Interviewer: The target is cytochrome c from Alphaproteobacteria: MKRMLILSAVGLLCLGGAANAQGAPEALVKARQAGMILSGNVVGGIKAAIDAGQAPSTQRGAVRGLARWAHTLPDLFPEGTDPDTVDTGAKPAVWTDRAGFNAKAAEFSAAVDRLSQLSQGDDAAAFSAQWATVRAGCQSCHSVYKD

The starting design is a 94-residue minibinder: DDDDDDLEDLIEFLEKAMEETDDEQLKSALKNLLQNLKDFIEFVKVAPGFDIDKDDLEDLLFLFKQQAKILLKEALPDESDEEIEEILDKFFKI

Folding the sequences together gives this model.
């Protein structure tokens, strides 16, 4: 049985860099949408753990994943992936108000970073309150930049 | 060649998980994860054209690994947590 590592496969593809431009914007939009879905699942799973009375430390991995997503999120909206070019739920404001979009992304990332810090401790009330701030950040960005 | 085998192995493992669970919501979640993974693989092929670097790709892969771990642990109660994590670590080494 071959045990090739996915990181090695991804690294090889990234290094290979073959430009396959046909369908490229659609492929990015689908991956961007998958990231939104997966991050939403993470946010919901953290809430379920809080509601079940689990300690914040049980959620360190989930919050780390969410923090990495928050850092990457603004990079997934390059020129050429706007709704005039490709089928996407992203509003034109992402591109026409790039500074506002980037500011919202930075606010979200900062909120998730604080949640990550709280996941390293045992203050369950603070962790739960910060989760609510993170969720509000998702909604705030979506209300302006998502159909 | 070898990349295709690793992807096929992961797909087969996810499909096994889908067949072994009676929970229709879990089956649907696994099917969606599988489709999202296939879409991500196509995106990796075009990512250099968008100036998306390896760190960005690894961040997205980490989300996939987290979700896959949760769903597979629920879908395959007879598999040990260690076996599930070993398979995921082979595919999602991050």
């Amino acid at each position: 049985m071959k045990r090739m590592l996915i990181l090695s496969a991804v690294g090889l593809l990234c290094l290979g860099g073959a430009a396959n431009a046909q369908g490229a914007p659609e492929a990015l939009v689908k991956a961007r949408q998958a990231g939104m879905i997966l991050s939403g699942n993470v946010v919901g799973g953290i809430k379920a753990a809080i509601d079940a009375g689990q300690a914040p430390s049980t959620q360190r991995g989930a919050v780390r994943g969410l923090a990495r997503w928050a850092h990457t999120l603004p990079d997934l909206f390059p020129e050429g992936t706007d709704p005039d070019t490709v089928d996407t739920g992203a509003k034109p404001a992402v591109w026409t108000d790039r500074a506002g979009f980037n500011a919202k992304a930075a606010e979200f990332s900062a909120a998730v970073d604080r949640l990550s810090q709280l996941s390293q401790g045992d203050d369950a009330a603070a962790f739960s309150a910060q989760w609510a701030t993170v969720r509000a950040g998702c909604q705030s960005c979506h209300s302006v930049y998502k159909d | 060649d070898d990349d295709d085998d690793d992807l096929e192995d992961l797909i087969e493992f996810l499909e096994k998980a889908m067949e072994e669970t009676d929970d229709e919501q879990l089956k649907s979640a696994l099917k969606n994860l599988l489709q999202n993974l296939k879409d991500f693989i196509e995106f990796v092929k075009v990512a250099p054209g968008f100036d998306i670097d390896k760190d960005d790709l690894e961040d997205l892969l980490f989300l996939f690994k987290q979700q896959a771990k949760i769903l597979l642990k629920e879908a395959l109660p007879d598999e040990s947590d260690e076996e599930i994590e070993e398979i995921l670590d082979k595919f999602f080494k991050i």

How does it sit?

Designer: All structures and effects here come from comparing computed predictions, not from measurements. The binder's second helix runs along target Ala24 to Ala34. Its third helix lays hydrophobic side chains against target Leu38, Trp69 and Leu76, while binder Asp59 forms a salt bridge with target Arg68.

Interviewer: Will N36Q with E86Q let the binder engage the target more strongly?

Designer: Yes, more strongly, by prediction. On the second helix, the longer Gln36 keeps target Ala34 and also reaches Leu38, as the pose shifts. Position 86 has no lasting contact, so Gln36 is the likelier contributor, though neither edit is tested alone. This mutant becomes the parent sequence.

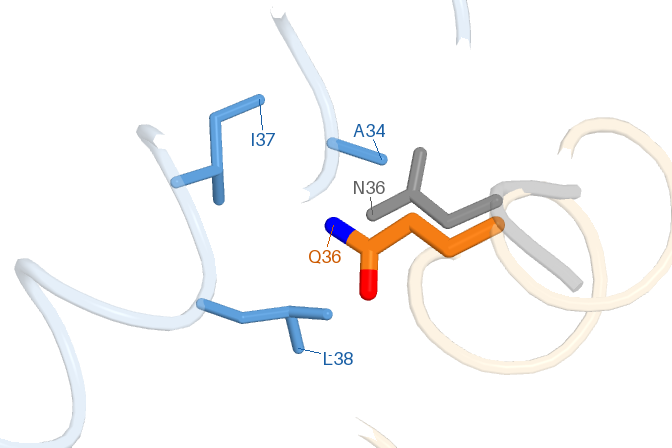
N36Q near target Ala34, Ile37 and Leu38, with the old side chain gray, the new one orange and target residues blue. Dashes in these pictures mark polar contacts in a single prediction; the text follows the consensus of the predictions, so the two can differ.

Interviewer: After L33Y, G49R and L63F, does the binder attach better?

Designer: Yes, it is predicted to attach better. In a shifted pose, Tyr33 rests on target Leu38, which leucine only grazed, and Arg49 adds a hydrogen bond to the target's Ala21 backbone. On the third helix, Phe63 keeps leucine's contacts and adds target Gly65 and Leu66, plausibly filling space that the target's glycines leave open. All three edits carry forward.

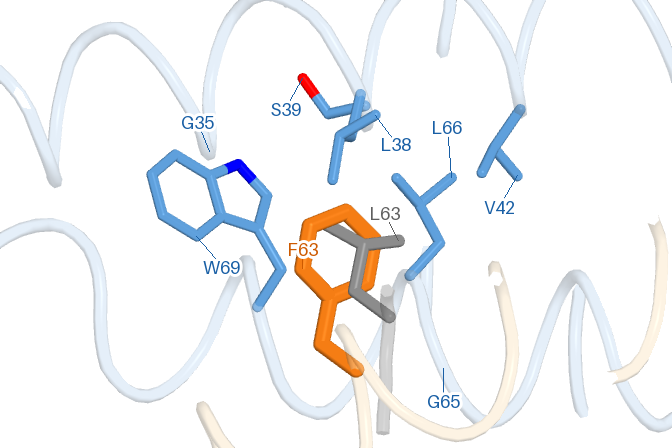
L63F among target Gly35, Leu38, Ser39, Gly65, Leu66 and Trp69.

Interviewer: Would the mutant with D39E, V46A, L61M and K93Q be a stronger or weaker candidate?

Designer: Weaker, the prediction suggests. Glu39 only brushes target Lys30, where aspartate sat snugly, and Ala46 loses valine's contacts with target Asn20 and Ala24. Positions 61 and 93 stay off the interface. The pose moves, and looser packing along the second helix may be the cost. The parent sequence stays.

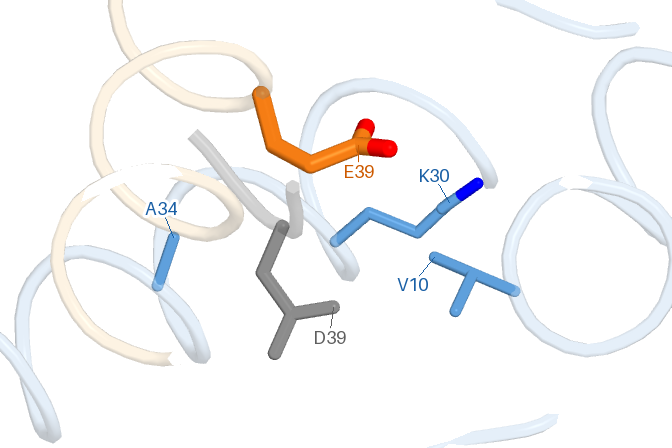
D39E near target Lys30 and Ala34, with the old binder laid onto the new pose.

Interviewer: Will I41L, E42A, D56E and F63Y strengthen engagement?

Designer: No, predicted engagement is far weaker, so they are dropped. Tyr63 retains only target Leu38, Glu56 loses aspartate's contacts with target Thr72 and Asp75, and the binder shifts. Its residues 41 and 42 had little or no contact to lose. Burying tyrosine's hydroxyl in a largely nonpolar pocket may be costly, but I cannot separate that from the loss at 56.

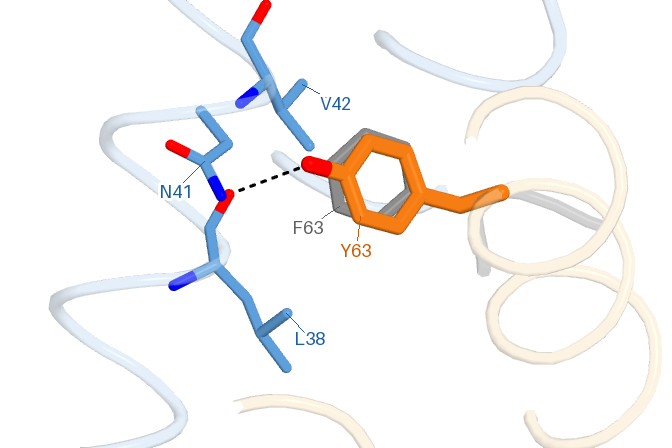
F63Y near target Leu38, Asn41 and Val42, with the old binder laid onto the new pose.

Interviewer: Does it attach better after D4T, E42R and F63M?

Designer: No, it is expected to attach less well, and the parent sequence stands. Positions 4 and 42 remain peripheral. Met63 keeps most of the pocket, trading target Gly35 for Val42, but binder Arg49 and Gln66 lose their hydrogen bonds to the target backbone. A flexible chain may brace this site less well than a flat ring.

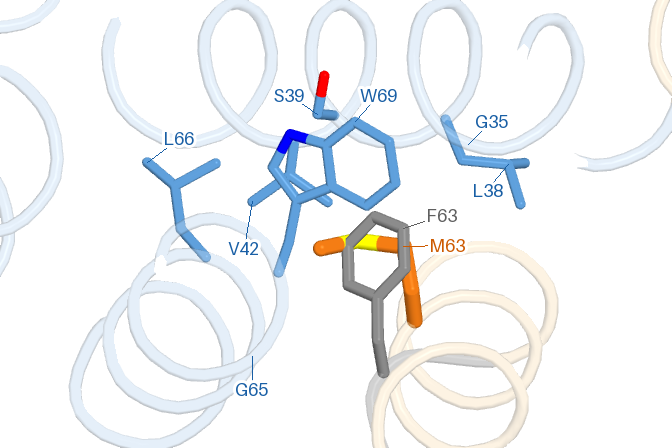
F63M among target Gly35, Leu38, Val42, Leu66 and Trp69.

Interviewer: Is the mutant with D4E, E42G, K45A and L61K a stronger or weaker candidate?

Designer: Neither; it is modelled as equivalent and is not kept. These positions at most skim the target, before and after, which probably explains their tolerance. Binder Arg49 gives up its hydrogen bond to target Ala21 and leans on Asn20 instead.

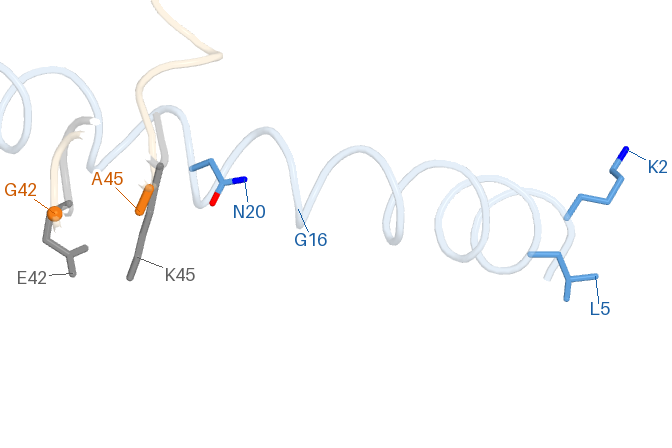
K45A and E42G with target Lys2, Leu5, Gly16 and Asn20.

Interviewer: Will D4F and I41W make it engage more strongly?

Designer: No, less strongly in the prediction, so both are left behind. Neither aromatic ring finds a stable contact, and the old residues had almost none. Binder Arg49 loses its bond to target Ala21, but that also happens in the previous mutant without harm, so the contacts don't explain this result.

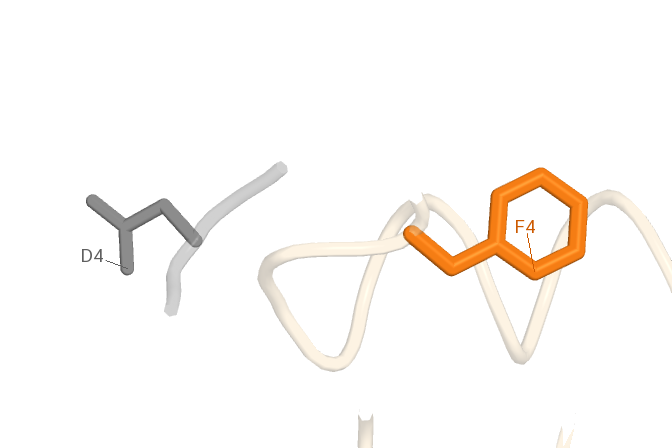
D4F, with the old binder laid onto the new pose and no target residue close enough to draw.

Interviewer: After D56T, Q66E, Q67V and I70K, is attachment better than before?

Designer: Yes, predicted attachment improves, and all four third-helix edits join the parent sequence. Asp56 sat beside the target's similarly negative Asp75; neutral Thr56 hydrogen-bonds to it, plausibly relieving repulsion, although binder Asp53 now lies near that charge. Lys70 swaps isoleucine's contact with target Ala62 for a hydrogen bond to Gln59. Glu66 lies against target Gly61 without glutamine's hydrogen bond, and Val67 still covers target Leu38. No single edit can take the credit.

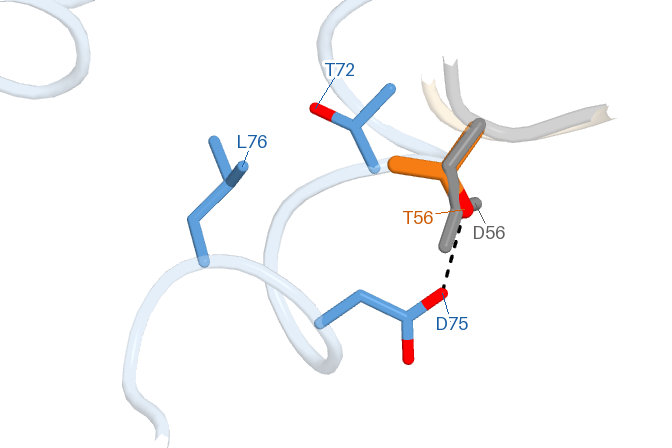
D56T beside target Thr72, Asp75 and Leu76.

Interviewer: Would V46I, R49A and K70Y give a stronger or weaker candidate?

Designer: Far weaker, as modelled, so the parent sequence stays. Ile46 adds target Ala27, but Ala49 loses the hydrogen bond to target Ala21, and Tyr70 merely grazes target Gln59 where lysine bonded. Losing polar links at both ends of the interface together may outweigh the extra packing.

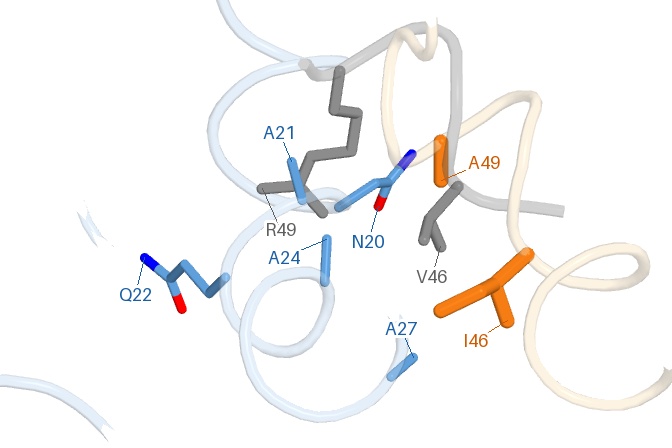
V46I and R49A near target Asn20, Ala21, Ala24 and Ala27.

Interviewer: Will the binder engage more strongly with D39K, F43Y and D59A?

Designer: No, computed engagement is weaker, and they are discarded. Ala59 loses both the salt bridge and the packing with target Arg68. Lys39 leaves target Lys30 for Ala34, perhaps through charge repulsion, while Tyr43 keeps phenylalanine's partners. The pose shifts, and either lost contact could matter.

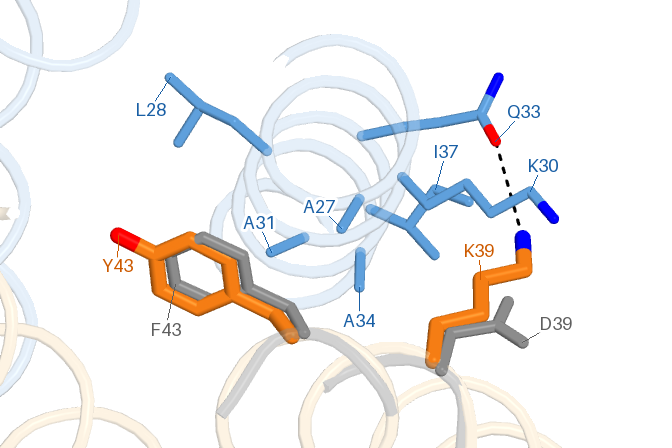
F43Y and D39K near target Ala27, Leu28, Lys30, Ala31 and Ala34, with the old binder laid onto the new pose.

Interviewer: Does it attach better with F40L, I52V, D59E and F63L?

Designer: No, it is predicted to attach far less well, and none is kept. Glu59 preserves the salt bridge, and positions 40 and 52 lose only glancing contacts. Leu63, however, no longer reaches target Ser39, Gly65 or Leu66, and the pose moves. That again suggests the pocket prefers phenylalanine, though the other edits may contribute.

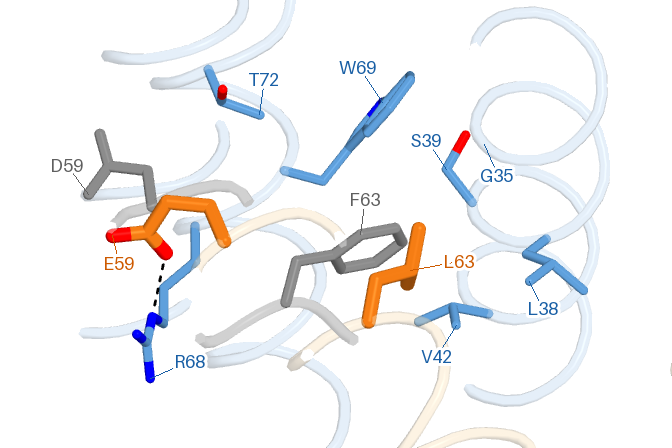
F63L and D59E with target Gly35, Leu38, Arg68, Trp69 and Thr72.

Interviewer: Is the Q36Y, F43L and L60I mutant stronger or weaker as a candidate?

Designer: Neither; the prediction is about level, so the parent sequence remains. Tyr36 and Ile60 touch the same target residues as their predecessors, while Leu43 lets go of target Ala27 but holds Leu28 and Ala31. Packing gained elsewhere may offset hydrogen bonds lost by binder Asn32 and Lys70.

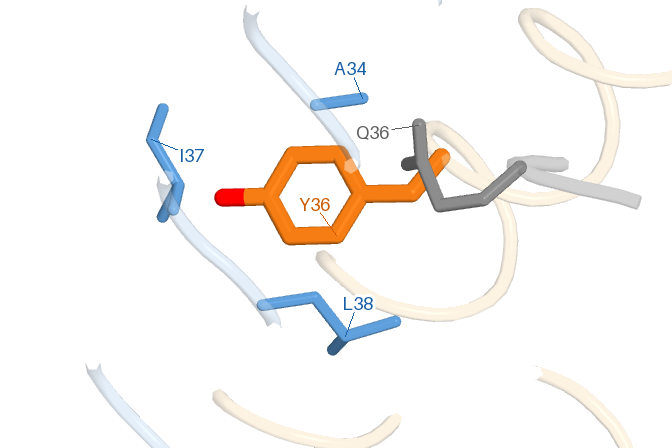
Q36Y against target Ala34, Ile37 and Leu38.

Interviewer: Will F43L paired with V46A strengthen engagement?

Designer: No, it is expected to weaken, and the pair is dropped. Leu43 again loses target Ala27, while Ala46 still meets target Ala24 with a smaller surface. F43L is tolerated in the previous mutant and V46A appears in an earlier weaker one, so I suspect Ala46, or shrinking both neighbors at once.

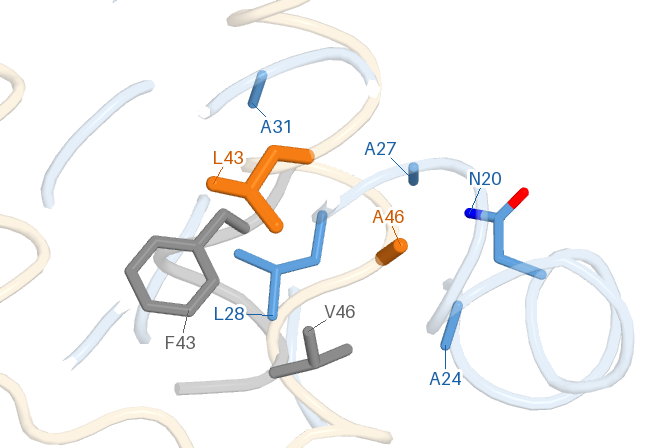
F43L and V46A near target Ala24, Ala27, Leu28 and Ala31.

Interviewer: After E42N, F50S and L60Q, does it attach better?

Designer: No, modelled attachment is about as before, leaving the parent sequence unchanged. Ser50 loses the ring's contacts with target Ala24, Pro25 and Leu28. Gln60 leaves target Trp69 but hydrogen-bonds to Thr72, and binder position 42 stays marginal. The shifted pose brings binder Ile52 onto target Leu28, which may compensate.

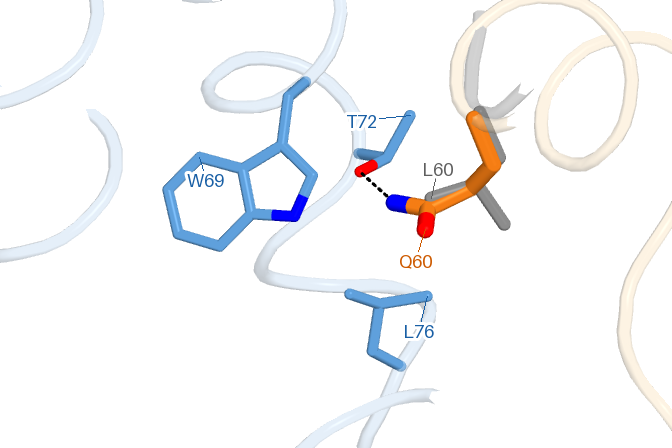
L60Q beside target Trp69, Thr72 and Leu76.

Interviewer: Would F50L with D59N make a stronger or weaker candidate?

Designer: Neither; it is predicted to be equivalent and is not adopted. Despite a pose shift, Leu50 covers the same target residues as phenylalanine. Asn59 replaces the salt bridge to target Arg68 with a hydrogen bond, suggesting that contact there matters more than charge.

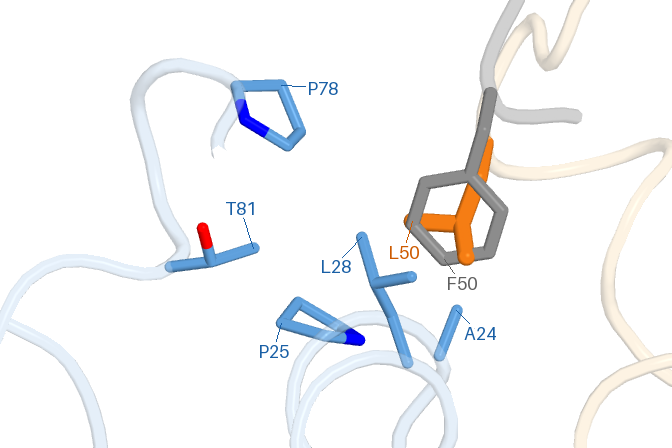
F50L near target Ala24, Pro25, Leu28, Pro78 and Thr81.

Interviewer: Which design comes out best overall?

Designer: The one carrying L33Y, N36Q, G49R, D56T, L63F, Q66E, Q67V, I70K and E86Q. It is predicted to bind far better than the start, with a confidently modelled interface: DDDDDDLEDLIEFLEKAMEETDDEQLKSALKNYLQQLKDFIEFVKVAPRFDIDKDTLEDLLFFFKEVAKKLLKEALPDESDEEIEQILDKFFKI

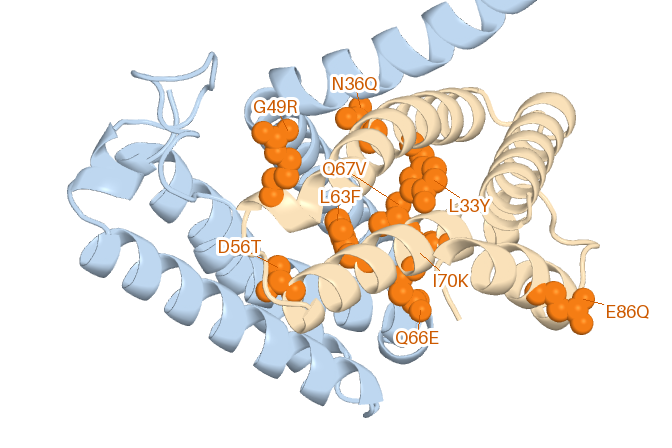
The final complex, with the target pale blue, the binder pale orange and side chains that differ from the start as orange spheres.

Interviewer: So what does this target want from a binder?

Designer: The predictions favor a hydrophobic center with polar links around it, though grouped edits make each preference an inference. Binder Phe63 fills the pocket between target Leu38, Gly65 and Trp69, while binder Tyr33, Gln36 and Val67 also cover Leu38. Binder positions 43 and 46 seem to need enough nonpolar bulk to meet the target's alanine-rich helix.

Around that center, they favor neutral Thr56 beside target Asp75, a residue at 59 that can bond to target Arg68, and long hydrogen-bond donors at 49 and 70 reaching target Ala21 and Gln59. Binder positions 50 and 60 appear more forgiving. The predictions lean against tyrosine, methionine or leucine at 63, alanine at 46, 49 or 59, replacing binder Asp39 beside target Lys30, and adding large aromatics away from the interface.